# Changing an antibody Fv against a DUF7344 domain-containing protein

The target was a DUF7344 domain-containing protein from Halorubellus sp. JP-L1, or possibly one domain of it: MAVDLGESERYRLLADSTRRAVLTVLDDTAAPVALQSLARDAAAARYSSGDPPDEVVEQTTVALHHNHLPRLADAGLVEYDRDRKRVVDCSNEIAVL

The starting binder was an antibody Fv: VH: EVQLVESGGGLVQPGGSLRLSCAASEFTISKYAMSWVRQAPGKGLEWVSVISNSGKTKYADSVKGRFTISRDNSKNTLYLQMNSLRAEDTGVYYCARYEDGGKMYWGQGTLVTVSS VL: DIQMTQSPSSLSASVGDRVTITCQASQDIDGYLNWYQQKPGKAPKLLIFDATKLHTGVPSRFSASGSGTDFTFTISSLQPEDIATYYCHQDAENPWTFGQGTRLEIK

Predicted complex (target, then binder):
Amino acid sequence: MAVDLGESERYRLLADSTRRAVLTVLDDTAAPVALQSLARDAAAARYSSGDPPDEVVEQTTVALHHNHLPRLADAGLVEYDRDRKRVVDCSNEIAVL
Amino acid sequence: EVQLVESGGGLVQPGGSLRLSCAASEFTISKYAMSWVRQAPGKGLEWVSVISNSGKTKYADSVKGRFTISRDNSKNTLYLQMNSLRAEDTGVYYCARYEDGGKMYWGQGTLVTVSS
Amino acid sequence: DIQMTQSPSSLSASVGDRVTITCQASQDIDGYLNWYQQKPGKAPKLLIFDATKLHTGVPSRFSASGSGTDFTFTISSLQPEDIATYYCHQDAENPWTFGQGTRLEIK
């Protein structure tokens, strides 16, 4: 995937702590990756023990599905399959954000 | 029909090197995540390496630093470069294309034997 | 990495018996769990995907259930051609790991 982000768009994408956690997780994994697995890993990044409460994982899943993954897809950083709830591809540009 | 044909297996001494090839037909290899999976004689399936459609790679800890997965899109071929081979690397190596829903299309495998 | 623990590691049963194999994931993988059959000298063959869905052409005596961390695979009436090793497989995240396998034999 190829991406051309302006400075303002890059800043807005990185303003959200959950979105930053998701980007870090995606940089560290090879797609495809399921929504549930991604949400757990993103939520875990916020807990030093790496074991987030189930409620936090659920909230993260909902936020990723409805907000963060669509926004990252609109920016060309991911290819998200909403029906299968899976990130099927990631841009190499994630690493340089 | 989707086909994956592995080649390059054989007998090699410990410490040696081998390069496996997987020729793909009826699909474009760079559009899918591709994987190597191995199976020691009488043992279970062991994931070895993956290359995503965007080119990101991951390796099993047992092979990290010794094996390199790559592809040549102009030849529609996946490769596994295996260096510093050990006896425990002996097995049948399968090339697999990942498709969503857990569907993996498998080749017939190529045998690698690491023996003195 | 997600570890898949399969039980039992081997199993003997008579033709016509109900056979049950279980698989446990080390973390919640929702329904991203598949079941493969492998016969000696052959590549693995997909039987079940998305935890419960029968792959095209697979006989209806095969079924599976579960979600989250605990999964079950069932052969309702064992046939001679079902002699094989069975694997669970997770595709929730890389590395897409396999259970250690269950070798099924006919008494």

Numbering is sequential along each chain, not by an antibody scheme. Binder residues are marked heavy or light, and unmarked residues belong to the target.

The site combined a loop with small side chains, T29 to A34, with a basic stretch, R84 to R86, and acidic residues such as D27, E79 and D89. At the start, CDR-H2 lay against D27, T29, A30, D89 and C90. CDR-H3 and the light chain shared P32 and the basic stretch. All structures here were predicted, and each statement about binding rests on a computed assessment of the interface, not a measurement.

Each mutant was made from, and compared with, the best design so far, called the reference.

## 1. Light D28→N

Light D28→N, in CDR-L1, left predicted binding about the same, and the reference stayed. The aspartate had only grazed Q36 and R40, and the similarly sized but neutral asparagine grazed Q36 alone. The charge at this edge of the interface seemed to contribute little.

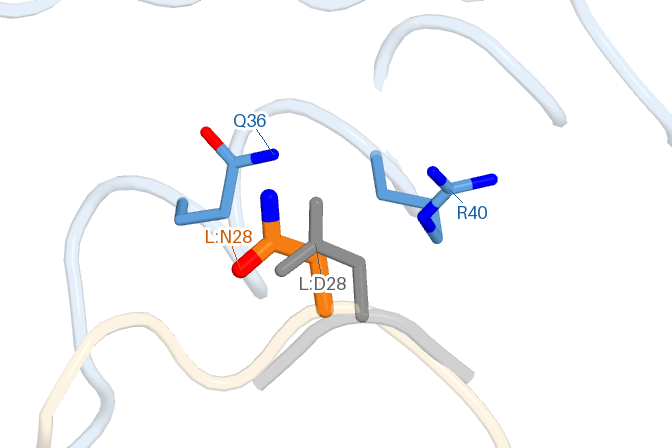
Light D28→N beside Q36 and R40, with the old side chain gray, the new one orange and target residues blue. Here and below, any dashes link polar atoms that lie close in one sampled model; the text follows the consensus of the predictions, so the two can differ.

## 2. Heavy Y98→L + light Y32→V

Together, heavy Y98→L + light Y32→V had no clear predicted effect and were not kept. In CDR-H3, heavy Y98 had packed against P32 and hydrogen-bonded to R86, whereas leucine hardly reached P32. In CDR-L1, light V32 still lay against A34 and R86 but lost the tyrosine's bonds to the backbone of R84 and K85.

Elsewhere, heavy K56 lost its salt bridge to D27, while light D50 gained one to R86, and heavy K56 and heavy K58 found new backbone partners. These gains may have offset the losses.

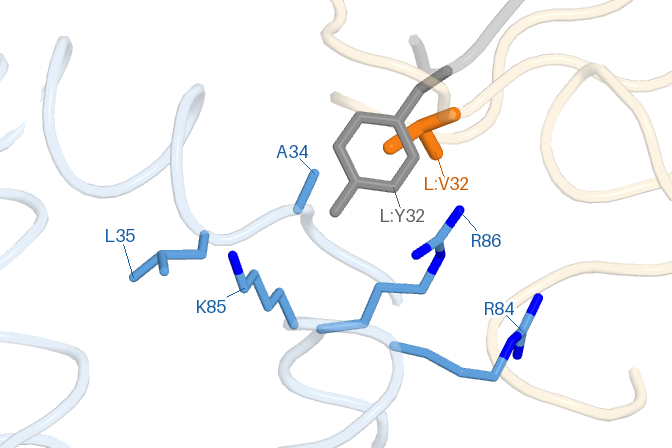
Light Y32→V with A34, L35, R84, K85 and R86.

## 3. Heavy S52→D

By the model, heavy S52→D was neither more nor less likely to bind, so serine stayed. This CDR-H2 residue had brushed A30 and A31. Aspartate rested on A30 and hydrogen-bonded to the backbone of A31, a residue that light W96 now touched too. The cost of taking a carboxylate out of water may have cancelled the benefit.

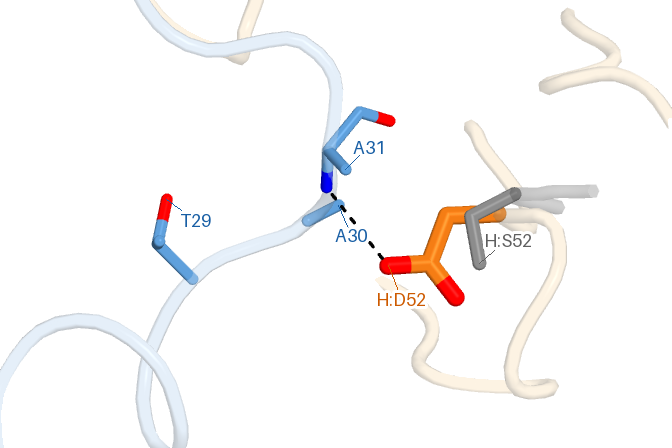
Heavy S52→D next to T29, A30 and A31.

## 4. Light D91→P

Light D91→P, in CDR-L3, was predicted to weaken binding and was dropped. The aspartate had held R86 through a salt bridge and a backbone hydrogen bond. Proline has no charge and restricts the backbone, so it could have disturbed both. The mutant could not be placed reliably on the target, leaving its contacts unknown.

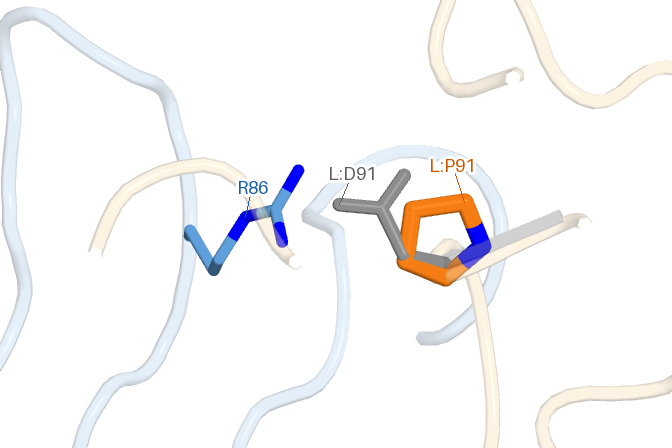
Light D91→P and the target's R86.

## 5. Heavy S52→I + heavy G101→S + light Y32→I

Heavy S52→I + heavy G101→S + light Y32→I gave a far poorer predicted binder, and the reference stood. Heavy S52 had lain just within reach of A30 and A31, and heavy G101 of R84, while light Y32 had bonded to the backbone of the basic stretch. No trustworthy complex emerged. Branched, nonpolar isoleucines might have crowded the site or removed polar contacts, but no single change could be blamed.

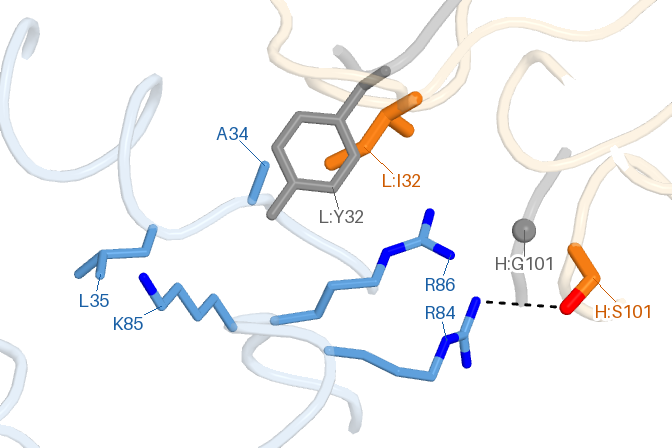
Light Y32→I + heavy G101→S with A34, L35 and R84 to R86.

## 6. Light N94→G

The predicted effect of light N94→G was negative, and asparagine was retained. From CDR-L3 it had hydrogen-bonded to the backbone of A30. Glycine has no side chain to do this and may also have loosened the loop, though the modelled complex was too uncertain to show it.

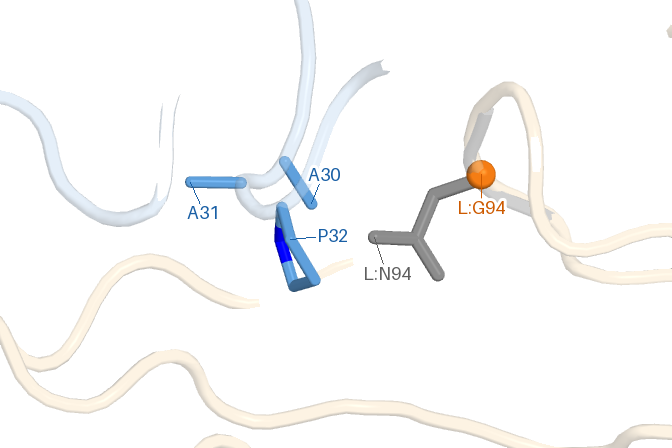
Light N94→G near A30, A31 and P32.

## 7. Light D28→P

Light D28→P made little difference to predicted binding and was not carried forward. Proline packed against R40, replacing the aspartate's faint contacts with Q36 and R40. As with asparagine, the result suggested a tolerant position.

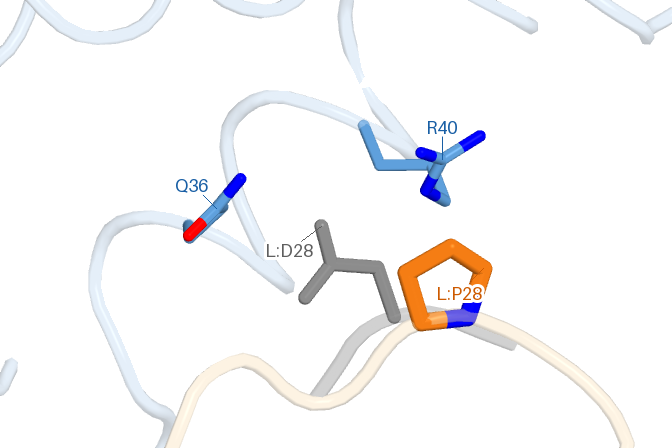
Light D28→P alongside Q36 and R40.

## 8. Heavy S54→M

With heavy S54→M, the Fv was expected to be a much weaker binder, and the change was discarded. The CDR-H2 serine had hydrogen-bonded to the backbone of C90. The mutant had no dependable placement, but a long, nonpolar side chain plausibly fitted badly against this polar backbone.

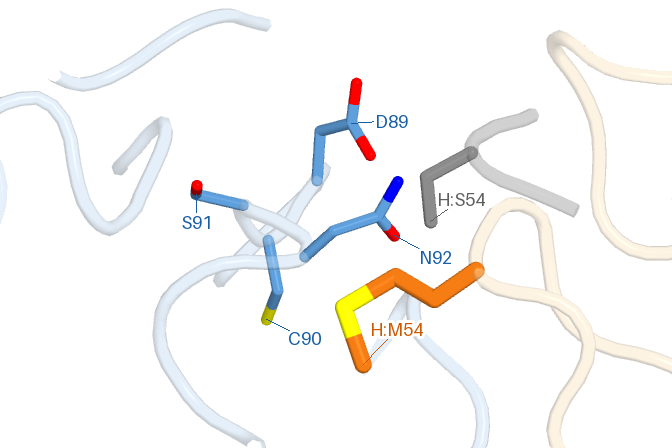
Heavy S54→M with D89, C90, S91 and N92.

## 9. Heavy N53→K

Heavy N53→K was predicted to strengthen binding, and this mutant became the reference. The CDR-H2 asparagine had simply rested against D89. Lysine kept that contact and formed a salt bridge with E79, while the backbone of heavy S54 gained a hydrogen bond to D89. A long, positive side chain apparently suited this acidic patch.

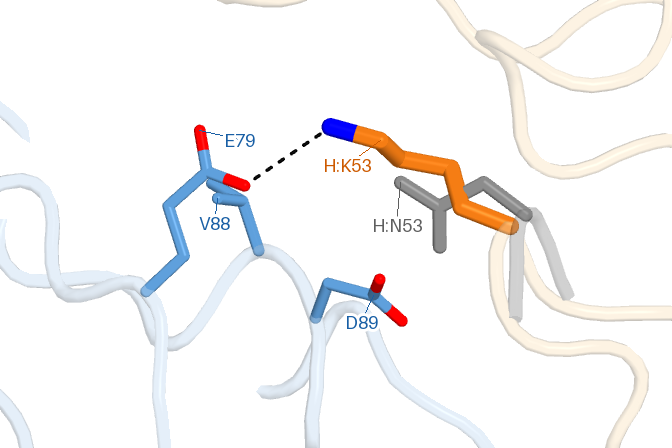
Heavy N53→K among E79, V88 and D89.

## 10. Heavy G101→S

On its own, heavy G101→S was neutral for predicted binding, and glycine stayed in CDR-H3. Both residues only skimmed R84, and added packing of heavy K58 against A30 brought no evident benefit. This suggested that the loss in mutant 5 came from one or both isoleucines, although the reference had since changed.

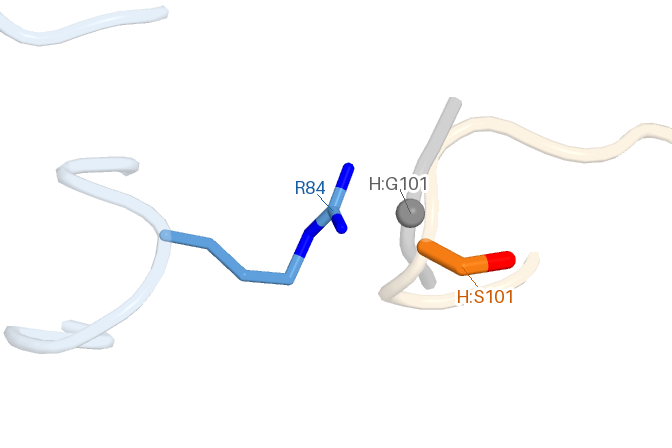
Heavy G101→S beside R84.

## 11. Heavy G101→L + light D30→L

Heavy G101→L + light D30→L made the Fv far less likely to bind, by the model, and neither was kept. The old residues had made only marginal contact, heavy G101 with R84 and light D30, in CDR-L1, with Q36. Those contacts did not explain so large a loss, and the mutant's position on the target was unresolved. Nonpolar bulk in polar surroundings, or an altered loop shape, may have been responsible.

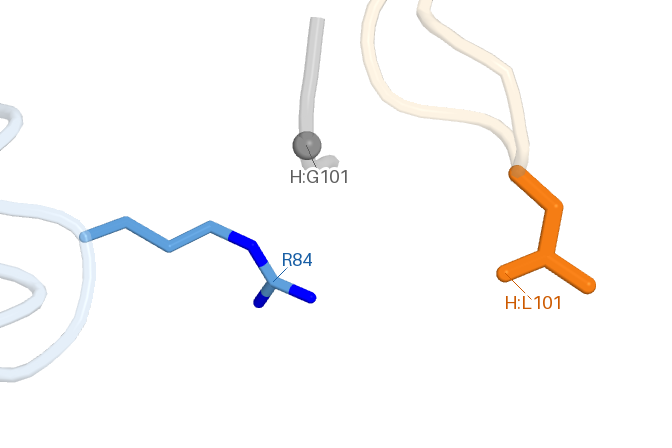
Heavy G101→L near R84, with the mutant laid onto the reference's pose.

## 12. Heavy Y98→W + heavy E99→D

The CDR-H3 pair heavy Y98→W + heavy E99→D produced a better predicted binder, which became the reference. Tryptophan gave up the tyrosine's hydrogen bond to R86 but spread its larger ring over P32, R86 and V88. Heavy position 99 had no persistent target contact before or after, and light K53 came close to the like-charged R84. Broader packing was one possible cause, but the shorter acid might have helped by reshaping the loop, and the two were not separated.

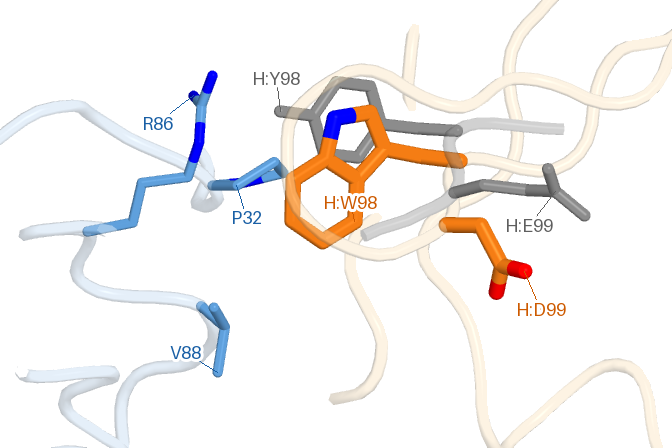
Heavy Y98→W + heavy E99→D with P32, R86 and V88.

## 13. Heavy K53→R + heavy K56→F + light D50→N

For heavy K53→R + heavy K56→F + light D50→N the predicted effect was negative, so the reference held. Arginine preserved the contacts with E79 and D89. Heavy F56 lay against T29 and A30 but lost the lysine's salt bridge and hydrogen bond to D27. In CDR-L2, light N50 lost the aspartate's salt bridge to R84, and elsewhere heavy S54 lost a backbone bond to N92. The missing charge pairs were a likely cause, though their shares were unknown.

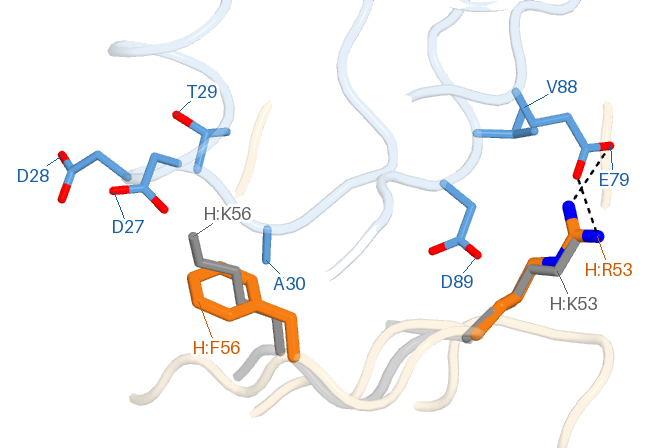
Heavy K56→F + heavy K53→R with D27 to A30, E79, V88 and D89.

## 14. Heavy G101→R

Heavy G101→R was expected to give a weaker binder and was set aside. Glycine had scarcely met R84 and R86, whereas arginine pressed against R84 and put one positive charge beside another. Repulsion probably contributed. Bulk may have too, since serine had been tolerated here and the mutant containing leucine had not.

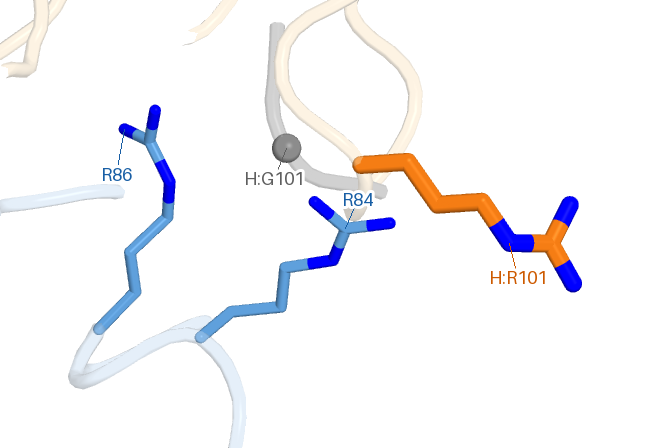
Heavy G101→R next to R84 and R86.

## 15. Heavy W98→L

By the model, heavy W98→L was more likely to bind, and it became the reference, still carrying heavy D99. Leucine kept the packing against P32 but no longer covered R86 or V88. In CDR-H2, heavy K53 gained a salt bridge to D89, and heavy S52 and heavy K56 settled against A30, while heavy S54 lost its hydrogen bonds to D89 and C90.

The large ring was therefore dispensable, and a smaller residue may have let the Fv seat differently. The same leucine had brought no net gain in mutant 2, but there it came with light Y32→V and an earlier reference.

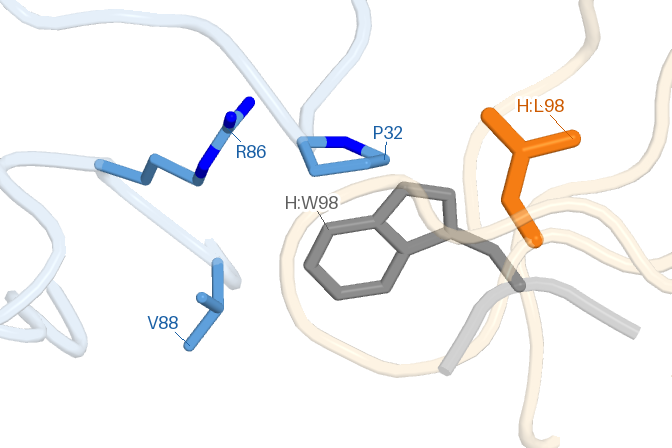
Heavy W98→L with P32, R86 and V88.

## 16. Light Y32→F

Light Y32→F was predicted to weaken binding greatly, and tyrosine stayed. In this reference it packed against A34, Q36 and R86 and hydrogen-bonded to the backbone of L35 and K85. Phenylalanine, lacking the hydroxyl, lay against A34, K85 and R86 without those bonds, and light E93 lost its bond to Q36.

The hydroxyl thus appeared important for anchoring a ring here. It was not an absolute requirement, since the smaller valine had been tolerated amid the rearranged contacts of mutant 2.

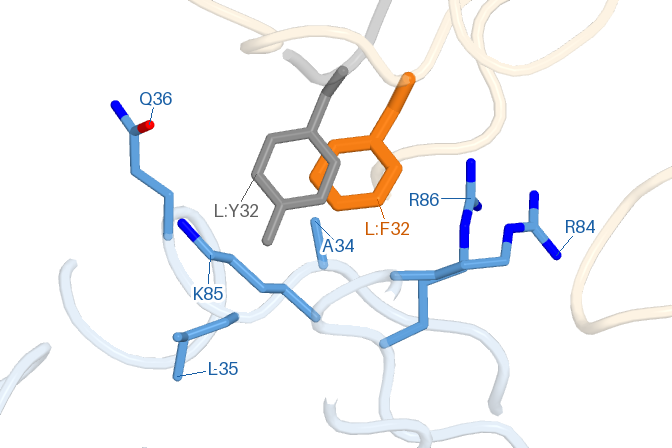
Light Y32→F with A34 to Q36 and R84 to R86.

## 17. Heavy S54→N + light D28→Y + light D30→N

Heavy S54→N + light D28→Y + light D30→N was expected to be a stronger binder and took over as the reference. Heavy S54 had by now only a slight touch on C90 and N92. Asparagine packed against both, hydrogen-bonded to the backbone of C90, and bonded to N92 through its own backbone. Unlike methionine, it offered extra reach with a polar end.

Light Y28 kept the aspartate's main-chain bond to Q36, and light N30 traded a salt bridge with K85 for a hydrogen bond to Q36. The new contacts made heavy N54 a plausible contributor, but none of these changes was tested alone.

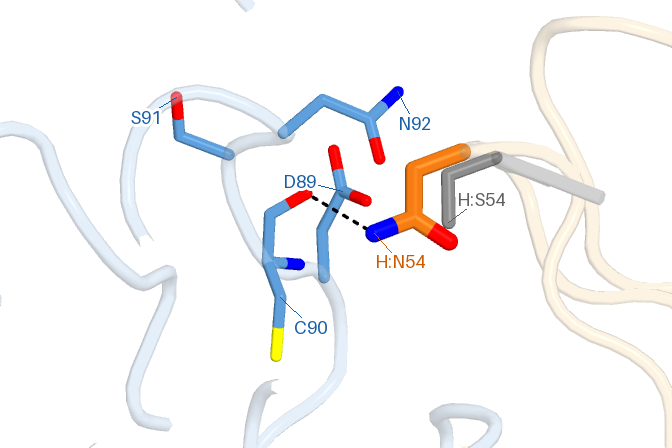
Heavy S54→N beside D89, C90, S91 and N92.

## 18. Heavy V50→F

Heavy V50→F yielded a much poorer predicted binder and was not adopted. The CDR-H2 valine had only brushed A30, whereas phenylalanine packed against P32. Backbone bonds appeared from heavy D100 and light D91 to R86, and from light A92 to A34. However, heavy S52 lost its packing with A30 and A31, and heavy K53 its salt bridge to E79. The ring may have wedged CDR-H2 away from the target at a cost the new bonds did not repay.

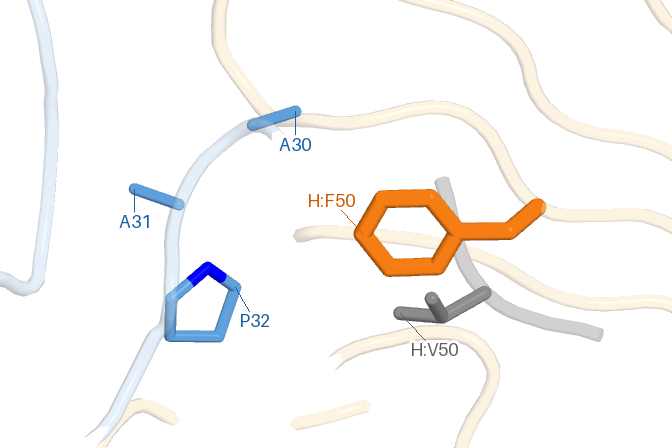
Heavy V50→F near A30, A31 and P32.

## The final design and what the target wants

Mutant 17 was the best design overall and a far better predicted binder than the start: VH: EVQLVESGGGLVQPGGSLRLSCAASEFTISKYAMSWVRQAPGKGLEWVSVISKNGKTKYADSVKGRFTISRDNSKNTLYLQMNSLRAEDTGVYYCARLDDGGKMYWGQGTLVTVSS VL: DIQMTQSPSSLSASVGDRVTITCQASQYINGYLNWYQQKPGKAPKLLIFDATKLHTGVPSRFSASGSGTDFTFTISSLQPEDIATYYCHQDAENPWTFGQGTRLEIK

It carried heavy N53→K + heavy S54→N + heavy Y98→L + heavy E99→D + light D28→Y + light D30→N, and its interface was modelled with confidence.

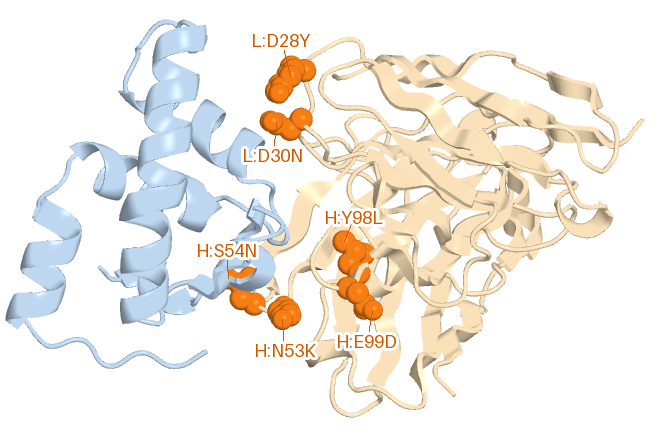
The whole final complex, with the target pale blue, the binder pale orange and side chains that differ from the start as orange spheres.

The predictions favored matching charges across the site. Lysines at heavy 53 and heavy 56 met E79 and D27, aspartates at light 50 and light 91 met the basic stretch, and light E93 paired with R40. Of these, heavy K53 had the clearest support, having improved predicted binding as a single change.

They also favored polar side chains able to reach the target's backbone: tyrosine at light 32, asparagine at light 94 and, less certainly, asparagine at heavy 54. Against P32, leucine at heavy 98 was preferred to tryptophan. Light 28 accepted varied side chains.

The predictions argued against a large ring at heavy 50, methionine at heavy 54, proline at light 91, glycine at light 94 and phenylalanine at light 32. Heavy 101, beside R84, fared best when small and uncharged. Added contacts were not enough in themselves, and the favored design kept CDR-H2 seated while the light chain held the basic stretch.